Editing an antibody against a Bacillaceae group-specific protein

The target is a group-specific protein from Bacillaceae: MFQDALRENVGSFVQIITAIDVINGTLLAVTDAAAVVRTSSSYGEPTDVTIPLVSITYVRIFSGVE

The starting antibody Fv, with its heavy (H:) and light (L:) chains each numbered sequentially: VH: QVQLQESGPGLVKPSETLSLTCTVSGGSISNSNVIWGWIRQPPGKGLEWIGSIDYSGGTAYNPSLKSRVTISVDTSKNQFSLKMNSMTAADTAVYYCARLDFIYDYSDNVIESAGFQYWGQGTLVTVSS VL: QSALTQPPSVSGAPGQRVAISCTGSSANIGGGNLVHWYQQLPRTAPKLLIYGNSNRPSGVPDRFSGSQSGTSASLVITGLQPEDEADYFCQSADRSLRGLVFGTGTKVTVL

Computed backbone of the complex, before any changes:
């Protein structure tokens, strides 16, 4: 279960590769349509990226590591 | 066995809109572990990804086509569809629907695409000049 | 533009080994994007042959193998059979083109 497996890991540091992007950060939420990941911004403030689940090709989950 | 079948007109006039439907049988389109895609192939040429949709209606599109493409899903009919506006001779191609599967490897903590495992037979769409 | 370049054709006698390269860049294979391979027999839909760089789906003979190194991938066919005569495409994702991309395709001819 792709979406269920991802939901089980909310709070973990993840690398998500999409068809167009590579996003690294803390997985904050998984909805029926999207994953929300908190990353660092160029201004030093974290930013939240909403990633459509349909665009995801690869997820690595880092248990116990950020 | 999951099967996909494209349907729609084989001939489209220039500047008009292509409308294709993919009917899924032997499985449910409401599968949260897969993504449904449209891919095309001009005669004698390579494959081009058009876009993808999940059962909730979330879409991703090839940016070179995005301004002309709409992909939709109808879970009650077990179908997903492609509309492409402003067709030209360059859009003449075999159009495929396909299903992209995922695998979760718990030992490596990786969820990865397993590629397009299921394809329709394809339908030739000719844009008359 | 195609981001994944393959040789237009390769050939071999039955029983020989052939290799098909898929040459990419840091925007695709070199950026950690997975490579999938498809076989396309004449007038048929593509068939998944290799996924995730090196994994074979059930039903694909072990004479087909895939690998990835740096910005490139390779499909190897050992013990070439007449039924392996087909077109072969690699596929990945490309950040510059912002989407899924297929290689230029390779025709394998069995002599």
């Amino acid at each position: 279960m792709f979406q269920d497996a991802l939901r089980e890991n909310v709070g973990s540091f993840v690398q998500i590769i999409t068809a167009i992007d590579v996003i690294n950060g803390t997985l904050l939420a998984v909805t029926d349509a999207a994953a929300v990941v908190r990353t660092s911004s160029s201004y030093g403030e974290p930013t939240d990226v909403t990633i459509p689940l349909v665009s995801i090709t690869y997820v690595r989950i880092f248990s116990g590591v950020e | 066995q999951v099967q996909l079948q494209e349907s729609g007109p084989g001939l489209v006039k220039p500047s008009e809109t292509l409308s294709l439907t993919c009917t899924v049988s032997g499985g449910s389109i409401s599968n949260s572990n897969v993504i449904w895609g449209w891919i095309r192939q001009p005669p004698g040429k390579g494959l081009e990804w058009i876009g993808s949709i999940d059962y909730s209606g979330g879409t991703a599109y090839n940016p070179s086509l995005k301004s002309r493409v709409t992909i939709s899903v109808d879970t009650s009919k077990n179908q997903f569809s492609l509309k492409m506006n402003s067709m030209t001779a360059a859009d003449t191609a075999v159009y495929y629907c396909a299903r992209l599967d995922f695998i979760y490897d718990y030992s490596d903590n990786v969820i990865e695409s397993a590629g397009f495992q299921y394809w329709g037979q394809g339908t030739l769409v000719t844009v008359s000049s | 533009q195609s981001a994944l370049t393959q040789p237009p054709s390769v050939s071999g006698a039955p029983g020989q080994r052939v290799a098909i390269s898929c040459t990419g860049s840091s925007a695709n294979i070199g950026g950690g994007n997975l490579v999938h391979w498809y076989q396309q027999l004449p007038r048929t839909a593509p068939k998944l042959l290799i996924y995730g760089n090196s994994n074979r789906p059930s039903g694909v003979p072990d004479r087909f193998s895939g690998s990835q190194s740096g910005t490139s991938a390779s499909l190897v066919i050992t013990g070439l059979q007449p039924e392996d005569e087909a077109d072969y495409f690699c596929q990945s994702a490309d950040r510059s083109l912002r989407g899924l991309v297929f290689g230029t395709g390779t025709k394998v001819t069995v002599l």

All structures and binding effects described here are predicted by computer rather than measured in a laboratory.

The first variant changes L:Ala93 to Val in CDR-L3, where the alanine rests against target Ala19. The edit is predicted to be tolerated, with no real change in binding. Valine keeps that contact and also reaches target Thr57, apparently to little benefit, so the starting antibody remains the best design so far.

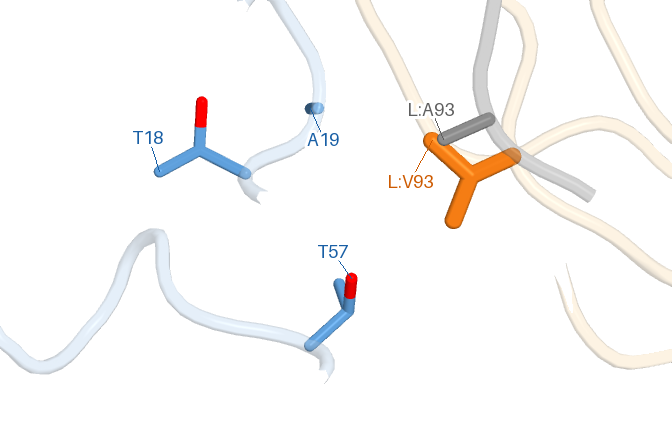
L:Ala93 to Val beside target Thr18, Ala19 and Thr57, with the old side chain in gray, the new one in orange and the target's residues in blue. Here and below, any dashes link polar atoms that lie close in one sampled model; a bond that most other predictions lack is treated as absent in the text.

Next comes H:Ile103 to Lys, at a CDR-H3 position with no lasting target contact. This variant is predicted to bind better and becomes the best design so far. Lysine makes no lasting contact either, and H:Ile111 loses its contact with target Leu6, so the contacts do not explain the gain. A charged side chain may simply suit this spot better than a hydrophobic one.

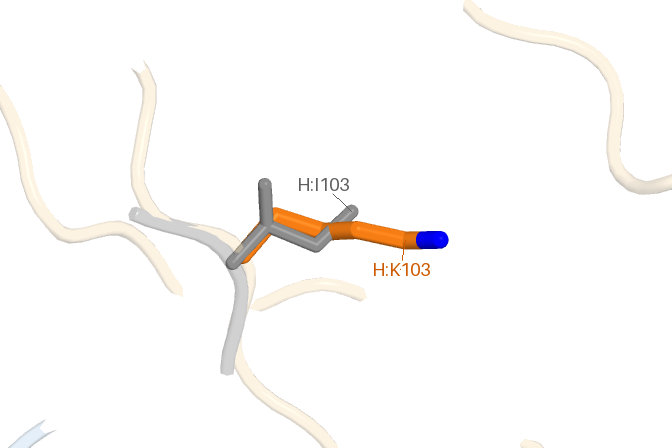
H:Ile103 to Lys, with no target residue close enough to be drawn.

In CDR-H2, H:Ser56 lies against target Asp32. Changing H:Ser56 to Asn is expected to reduce affinity, and the edit is dropped. Asparagine keeps the contact and adds a hydrogen bond to the Asp32 backbone. That bond may not repay the cost of fitting a larger polar group here and stripping away its water.

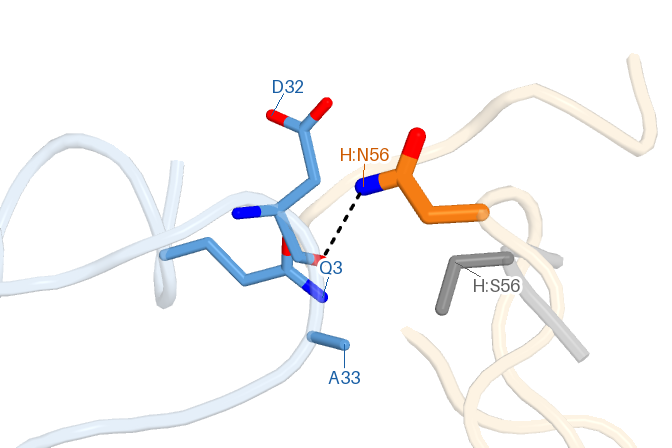
H:Ser56 to Asn near target Gln3, Asp32 and Ala33.

Two CDR-H3 edits come together, H:Ile111 to Trp and H:Glu112 to Ile. The isoleucine at 111 touches target Phe2 and Val59 and shares a backbone hydrogen bond with Val59, while the glutamate only grazes target Thr57 and Tyr58. The pair comes out ahead in the prediction, and both edits are carried forward. Tryptophan keeps the backbone bond and covers Met1, Phe2 and Ala5, while H:Ile112 stays at the margin. H:Tyr55 gains contact with target Asp32, though H:Asn109 loses its backbone bond to target Ile61 and some packing is lost nearby. A broad ring over a hydrophobic patch could help, as could removing an acid, and the effects cannot be separated.

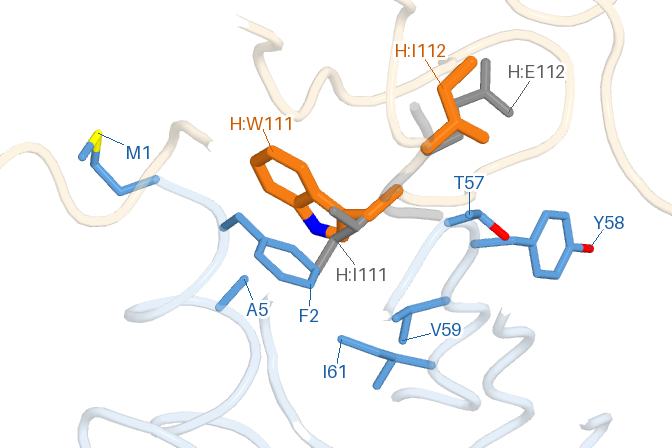
H:Ile111 to Trp and H:Glu112 to Ile, with target Met1, Phe2, Ala5, Thr57, Tyr58, Val59 and Ile61.

The same loop then receives H:Tyr106 to Ser and H:Ser113 to Ala. The tyrosine has no stable target contact, whereas the serine sits against target Thr57 and hydrogen-bonds to it backbone to backbone. Together the edits are predicted to be advantageous, and both join the best design so far. Alanine preserves the Thr57 contacts, and H:Ser106 stays clear of the target. H:Asn109 now makes backbone and side-chain bonds to the backbone of target Ile61, H:Ser56 reaches target Ala33, and H:Asp108 gives up a bond to target Arg60. The loop may sit better along the target's strand, though neither edit can be credited alone.

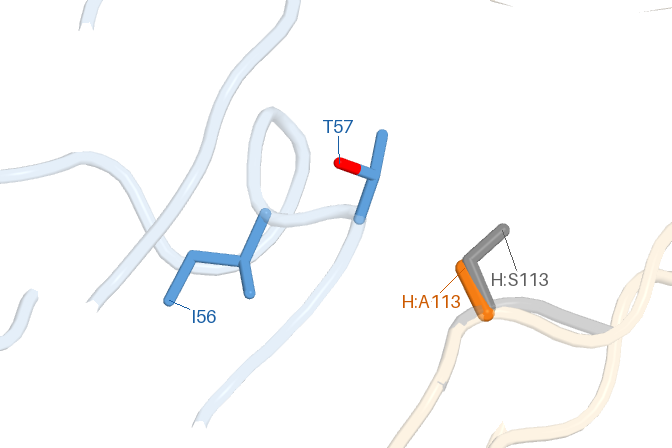
H:Ser113 to Ala beside target Ile56 and Thr57.

Back in CDR-H2, a variant combines H:Ile53 to Ser with H:Gly58 to Leu. Both original residues only brush target Val54. It is predicted to bind much worse and is discarded. Leucine reaches target Ala33, Pro52 and Val54, but H:Asp54 loses its contact with Val54, and H:Tyr55 loses its packing and hydrogen bond with target Asp32. Replacing a flexible glycine, removing a hydrophobic side chain that may support the loop, or both could distort CDR-H2.

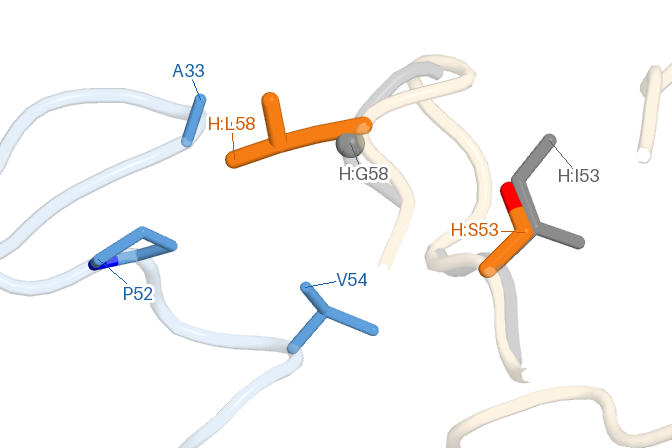
H:Gly58 to Leu and H:Ile53 to Ser near target Ala33, Pro52 and Val54.

H:Asn109 to Ile alters the CDR-H3 residue that lies against target Ile61 and bonds to its backbone. The edit is predicted to be damaging, so asparagine stays. Isoleucine loses those hydrogen bonds and merely skims target Val59, Arg60 and Ile61. An exposed stretch of backbone offers polar groups, which an amide can satisfy and a hydrocarbon cannot.

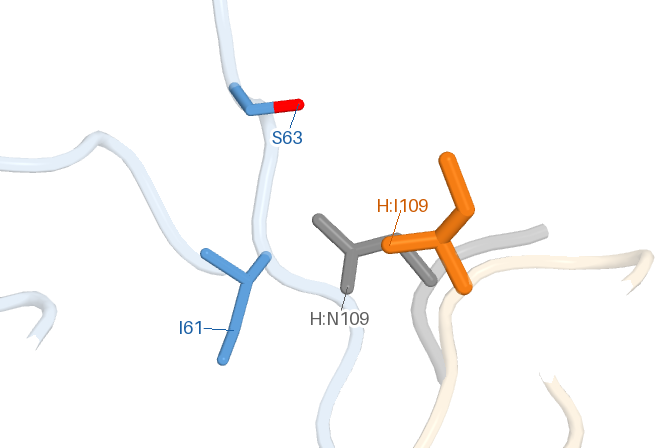
H:Asn109 to Ile near target Ile61 and Ser63.

Another CDR-H2 variant pairs H:Ile53 to Leu with H:Asp54 to Leu. The isoleucine grazes target Val54, and the aspartate presses against it. Predicted binding is about the same, and neither edit is kept. H:Leu53 remains peripheral, while H:Leu54 touches target Leu53 and Val54. H:Tyr55 lets go of target Asp32, and H:Ser56 trades its Ala33 contact for a bond to the Asp32 backbone, so gains and losses may cancel.

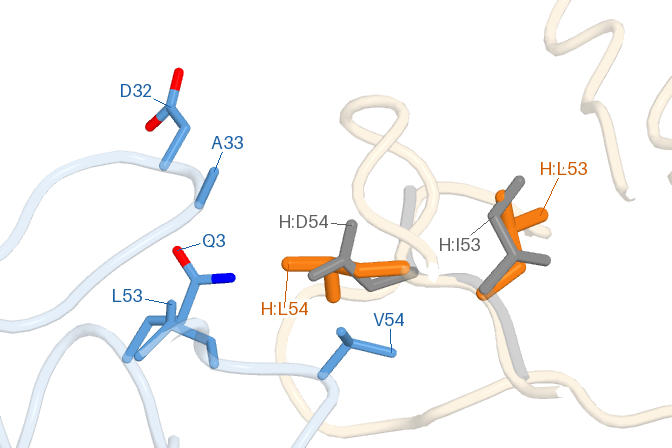
H:Asp54 to Leu and H:Ile53 to Leu, with target Gln3, Asp32, Ala33, Leu53 and Val54.

H:Phe102 in CDR-H3 contacts both target Phe2 and Ile56. With H:Phe102 to Leu, the variant comes out behind in the prediction and is set aside. Leucine holds on to Phe2 but no longer reaches Ile56, which suggests that the larger ring is needed to bridge these two hydrophobic residues.

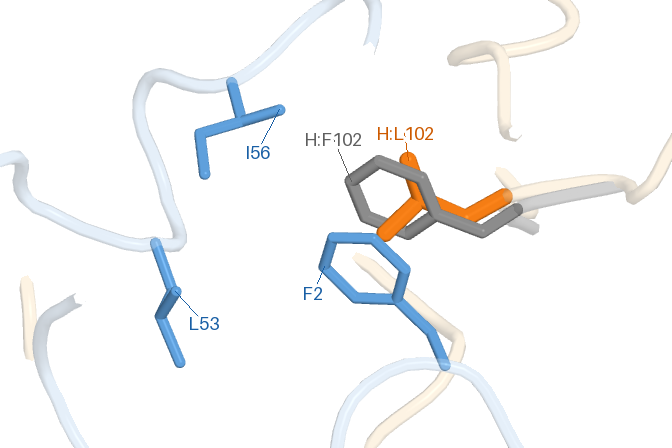
H:Phe102 to Leu near target Phe2, Leu53 and Ile56.

In CDR-H1, H:Ser32 to Asp replaces a residue that rests on target Gln3. Affinity is expected to stay roughly level, and serine is retained. Aspartate keeps the contact and bonds to the backbone of target Met1, but it also sits near the negatively charged target Asp4, and H:Tyr55 loses its hold on target Asp32. These costs may offset the new bond.

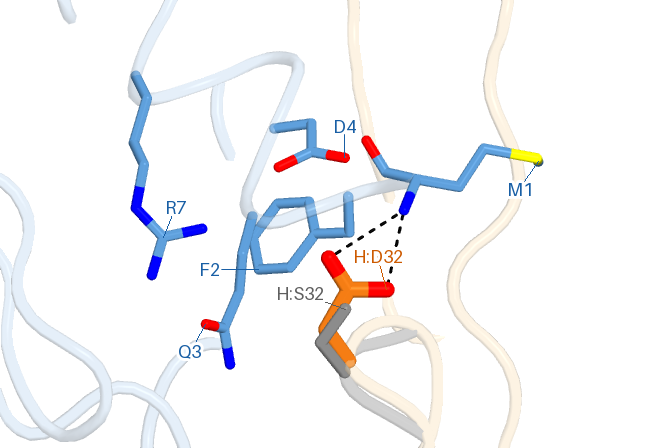
H:Ser32 to Asp, with target Met1, Phe2, Gln3, Asp4 and Arg7.

The edit H:Ala60 to Ile enlarges a CDR-H2 residue that scarcely reaches target Val54 and Ser55. It is predicted to be tolerated without a gain and is not adopted. Isoleucine sits against both residues, and L:Arg95 picks up target Asp21 while L:Ala93 loses target Ala19. There seems to be room here, but little reward for filling it.

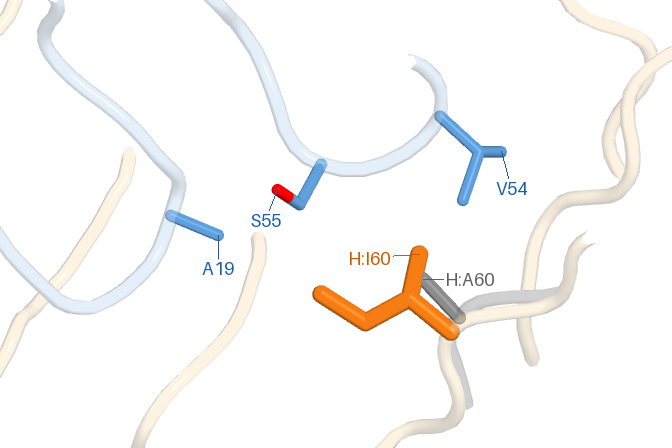
H:Ala60 to Ile near target Ala19, Val54 and Ser55.

H:Ala113 to Asn returns to the CDR-H3 position that lies against target Thr57 and pairs with its backbone. This variant is predicted to bind far worse, and alanine stays. The complex cannot be modelled with confidence, so no new contacts can be described. Since serine and alanine both fit, a larger side chain probably crowds the closely paired backbones.

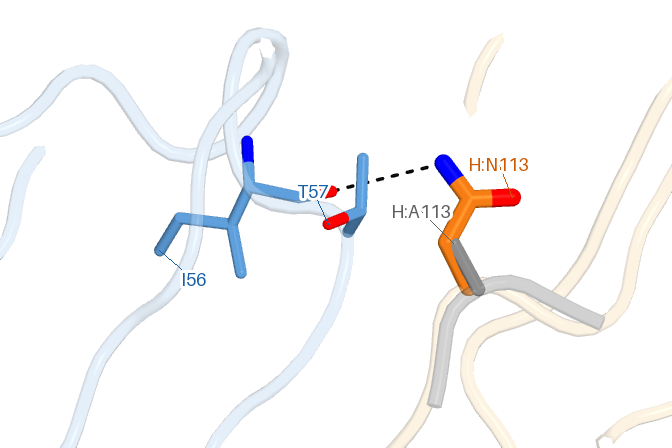
H:Ala113 to Asn, with target Ile56 and Thr57.

The next variant joins H:Asp54 to Tyr with H:Trp111 to Leu. The aspartate touches target Val54, while the tryptophan covers target Met1, Phe2 and Ala5 and bonds to the Val59 backbone. The combination is expected to reduce affinity and is rejected. Tyrosine hydrogen-bonds to target Gln3 and touches Leu53 and Val54, while neighboring H:Tyr55 loses target Asp32. Leucine keeps the backbone bond and gains packing with target Leu6 and Val59, but leaves Met1. Losing the broad ring may matter, although either edit could be responsible.

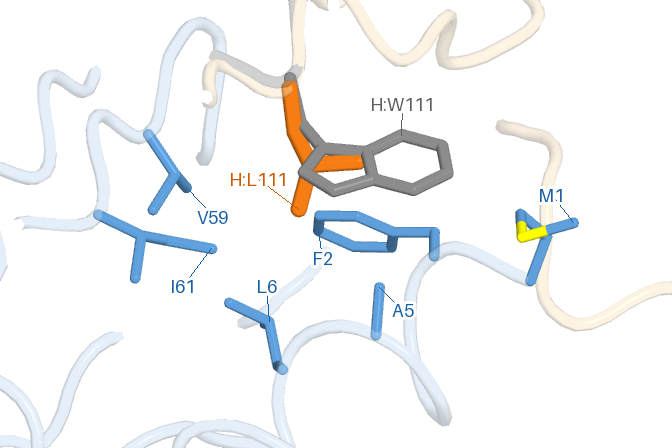
H:Trp111 to Leu among target Met1, Phe2, Ala5, Leu6, Val59 and Ile61.

H:Asp54 to Val changes that CDR-H2 contact with target Val54 on its own. The prediction shows essentially no difference, so aspartate remains. Valine touches the same residue, H:Ala60 now joins it, and H:Tyr55 again loses target Asp32 as H:Ser56 bonds to the Asp32 backbone. Neither the charge at H:Asp54 nor the Asp32 contact of H:Tyr55 appears essential.

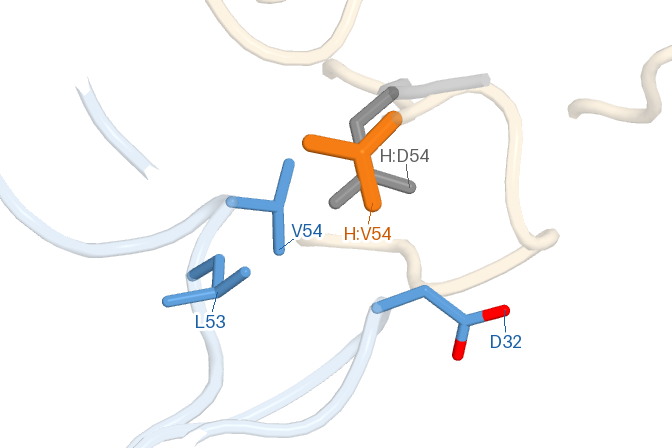
H:Asp54 to Val near target Asp32, Leu53 and Val54.

H:Trp111 to Leu is now combined with L:Ala93 to Thr, replacing the ring over target Met1, Phe2 and Ala5 and the methyl group against target Ala19. The pair falls far behind in the prediction and is not kept. Leucine again trades Met1 for Leu6 and Val59, threonine still touches Ala19, and H:Asn33 gains packing with target Phe2. These shifts hardly explain so large a drop. Both variants with H:Leu111 fare worse, which points toward tryptophan, but neither isolates the edit.

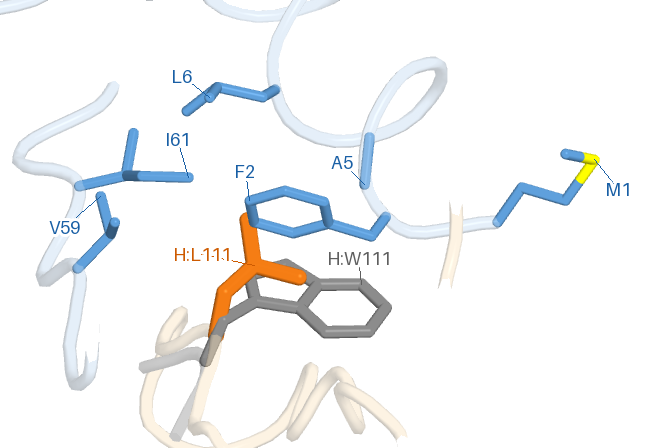
H:Trp111 to Leu, with target Met1, Phe2, Ala5, Leu6, Val59 and Ile61.

In CDR-L3, L:Asp94 to Tyr replaces a residue that only skims target Ala19. The edit is predicted to be damaging, and aspartate is retained. Tyrosine gets no better grip, and the small shifts around H:Tyr55 and H:Ser56 resemble those in tolerated variants. The contacts leave the loss unexplained, though aspartate may help shape its own loop.

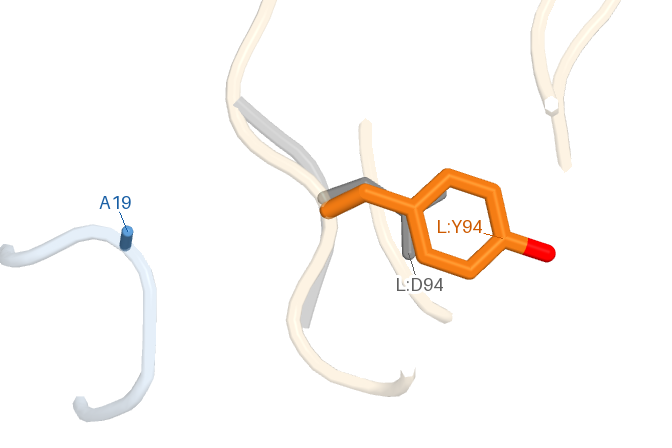
L:Asp94 to Tyr beside target Ala19.

A further variant combines H:Ser32 to Asn with H:Ser56 to Arg. The former serine touches target Gln3, and the latter target Asp32 and Ala33. It is predicted to bind worse, and both serines stay. Asparagine keeps the Gln3 contact. Arginine bonds to Gln3 and the Asp32 backbone but leaves Ala33, while H:Asp54 loses target Val54 and H:Tyr55 loses Asp32. As with the earlier H:Ser56 to Asn, a larger residue may fit poorly here, though the two edits are not separated.

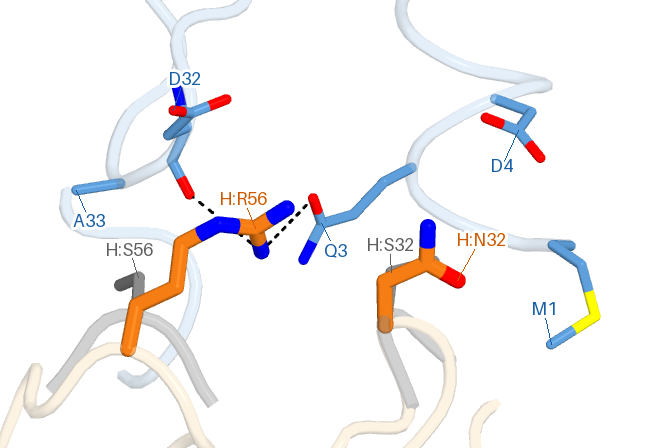
H:Ser56 to Arg and H:Ser32 to Asn, with target Met1, Gln3, Asp4, Asp32 and Ala33.

The best design overall carries H:Ile103 to Lys, H:Tyr106 to Ser, H:Ile111 to Trp, H:Glu112 to Ile and H:Ser113 to Ala, all in CDR-H3. It is predicted to bind far better than the starting antibody, with a confidently modelled interface.

Its sequence is: VH: QVQLQESGPGLVKPSETLSLTCTVSGGSISNSNVIWGWIRQPPGKGLEWIGSIDYSGGTAYNPSLKSRVTISVDTSKNQFSLKMNSMTAADTAVYYCARLDFKYDSSDNVWIAAGFQYWGQGTLVTVSS VL: QSALTQPPSVSGAPGQRVAISCTGSSANIGGGNLVHWYQQLPRTAPKLLIYGNSNRPSGVPDRFSGSQSGTSASLVITGLQPEDEADYFCQSADRSLRGLVFGTGTKVTVL

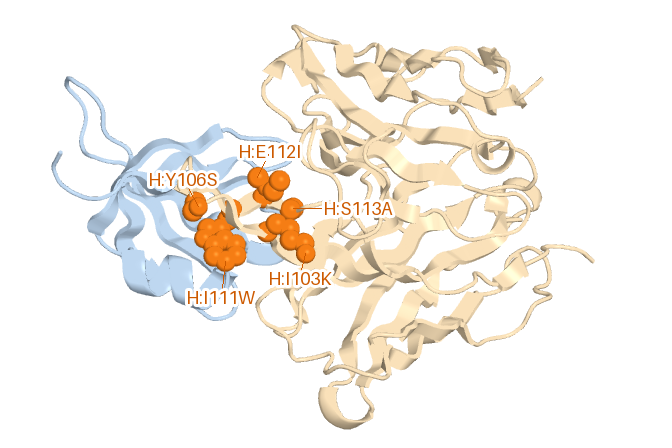
The whole final complex, with the target in pale blue, the antibody in pale orange and the side chains that differ from the start as orange spheres.

For this target, the predictions favor a CDR-H3 that runs along the strand from Thr57 to Ile61 and bonds to its backbone. That pairing does best with a very small residue at H:113 and the polar amide of H:Asn109, while H:Val110 and H:Ile112 lie against target Tyr58. The neighboring hydrophobic patch favors aromatic rings: H:Phe102 bridging target Phe2 and Ile56 and, less certainly, H:Trp111 over Met1, Phe2 and Ala5. Away from the contacts, lysine is preferred to isoleucine at H:103.

Around this core, CDR-H1 meets the target's first residues, CDR-H2 meets Asp32, Ala33 and Val54, and CDR-L3 meets Ala19 and Ile20. Here the predictions favor keeping the small H:Ser56, the acidic L:Asp94 and the pair H:Ile53 and H:Gly58, while extra hydrophobic bulk at H:54, H:60 or L:93 brings no gain. They argue against crowding the paired backbones, replacing the aromatic rings with leucine, or trusting an edit simply because it adds a contact.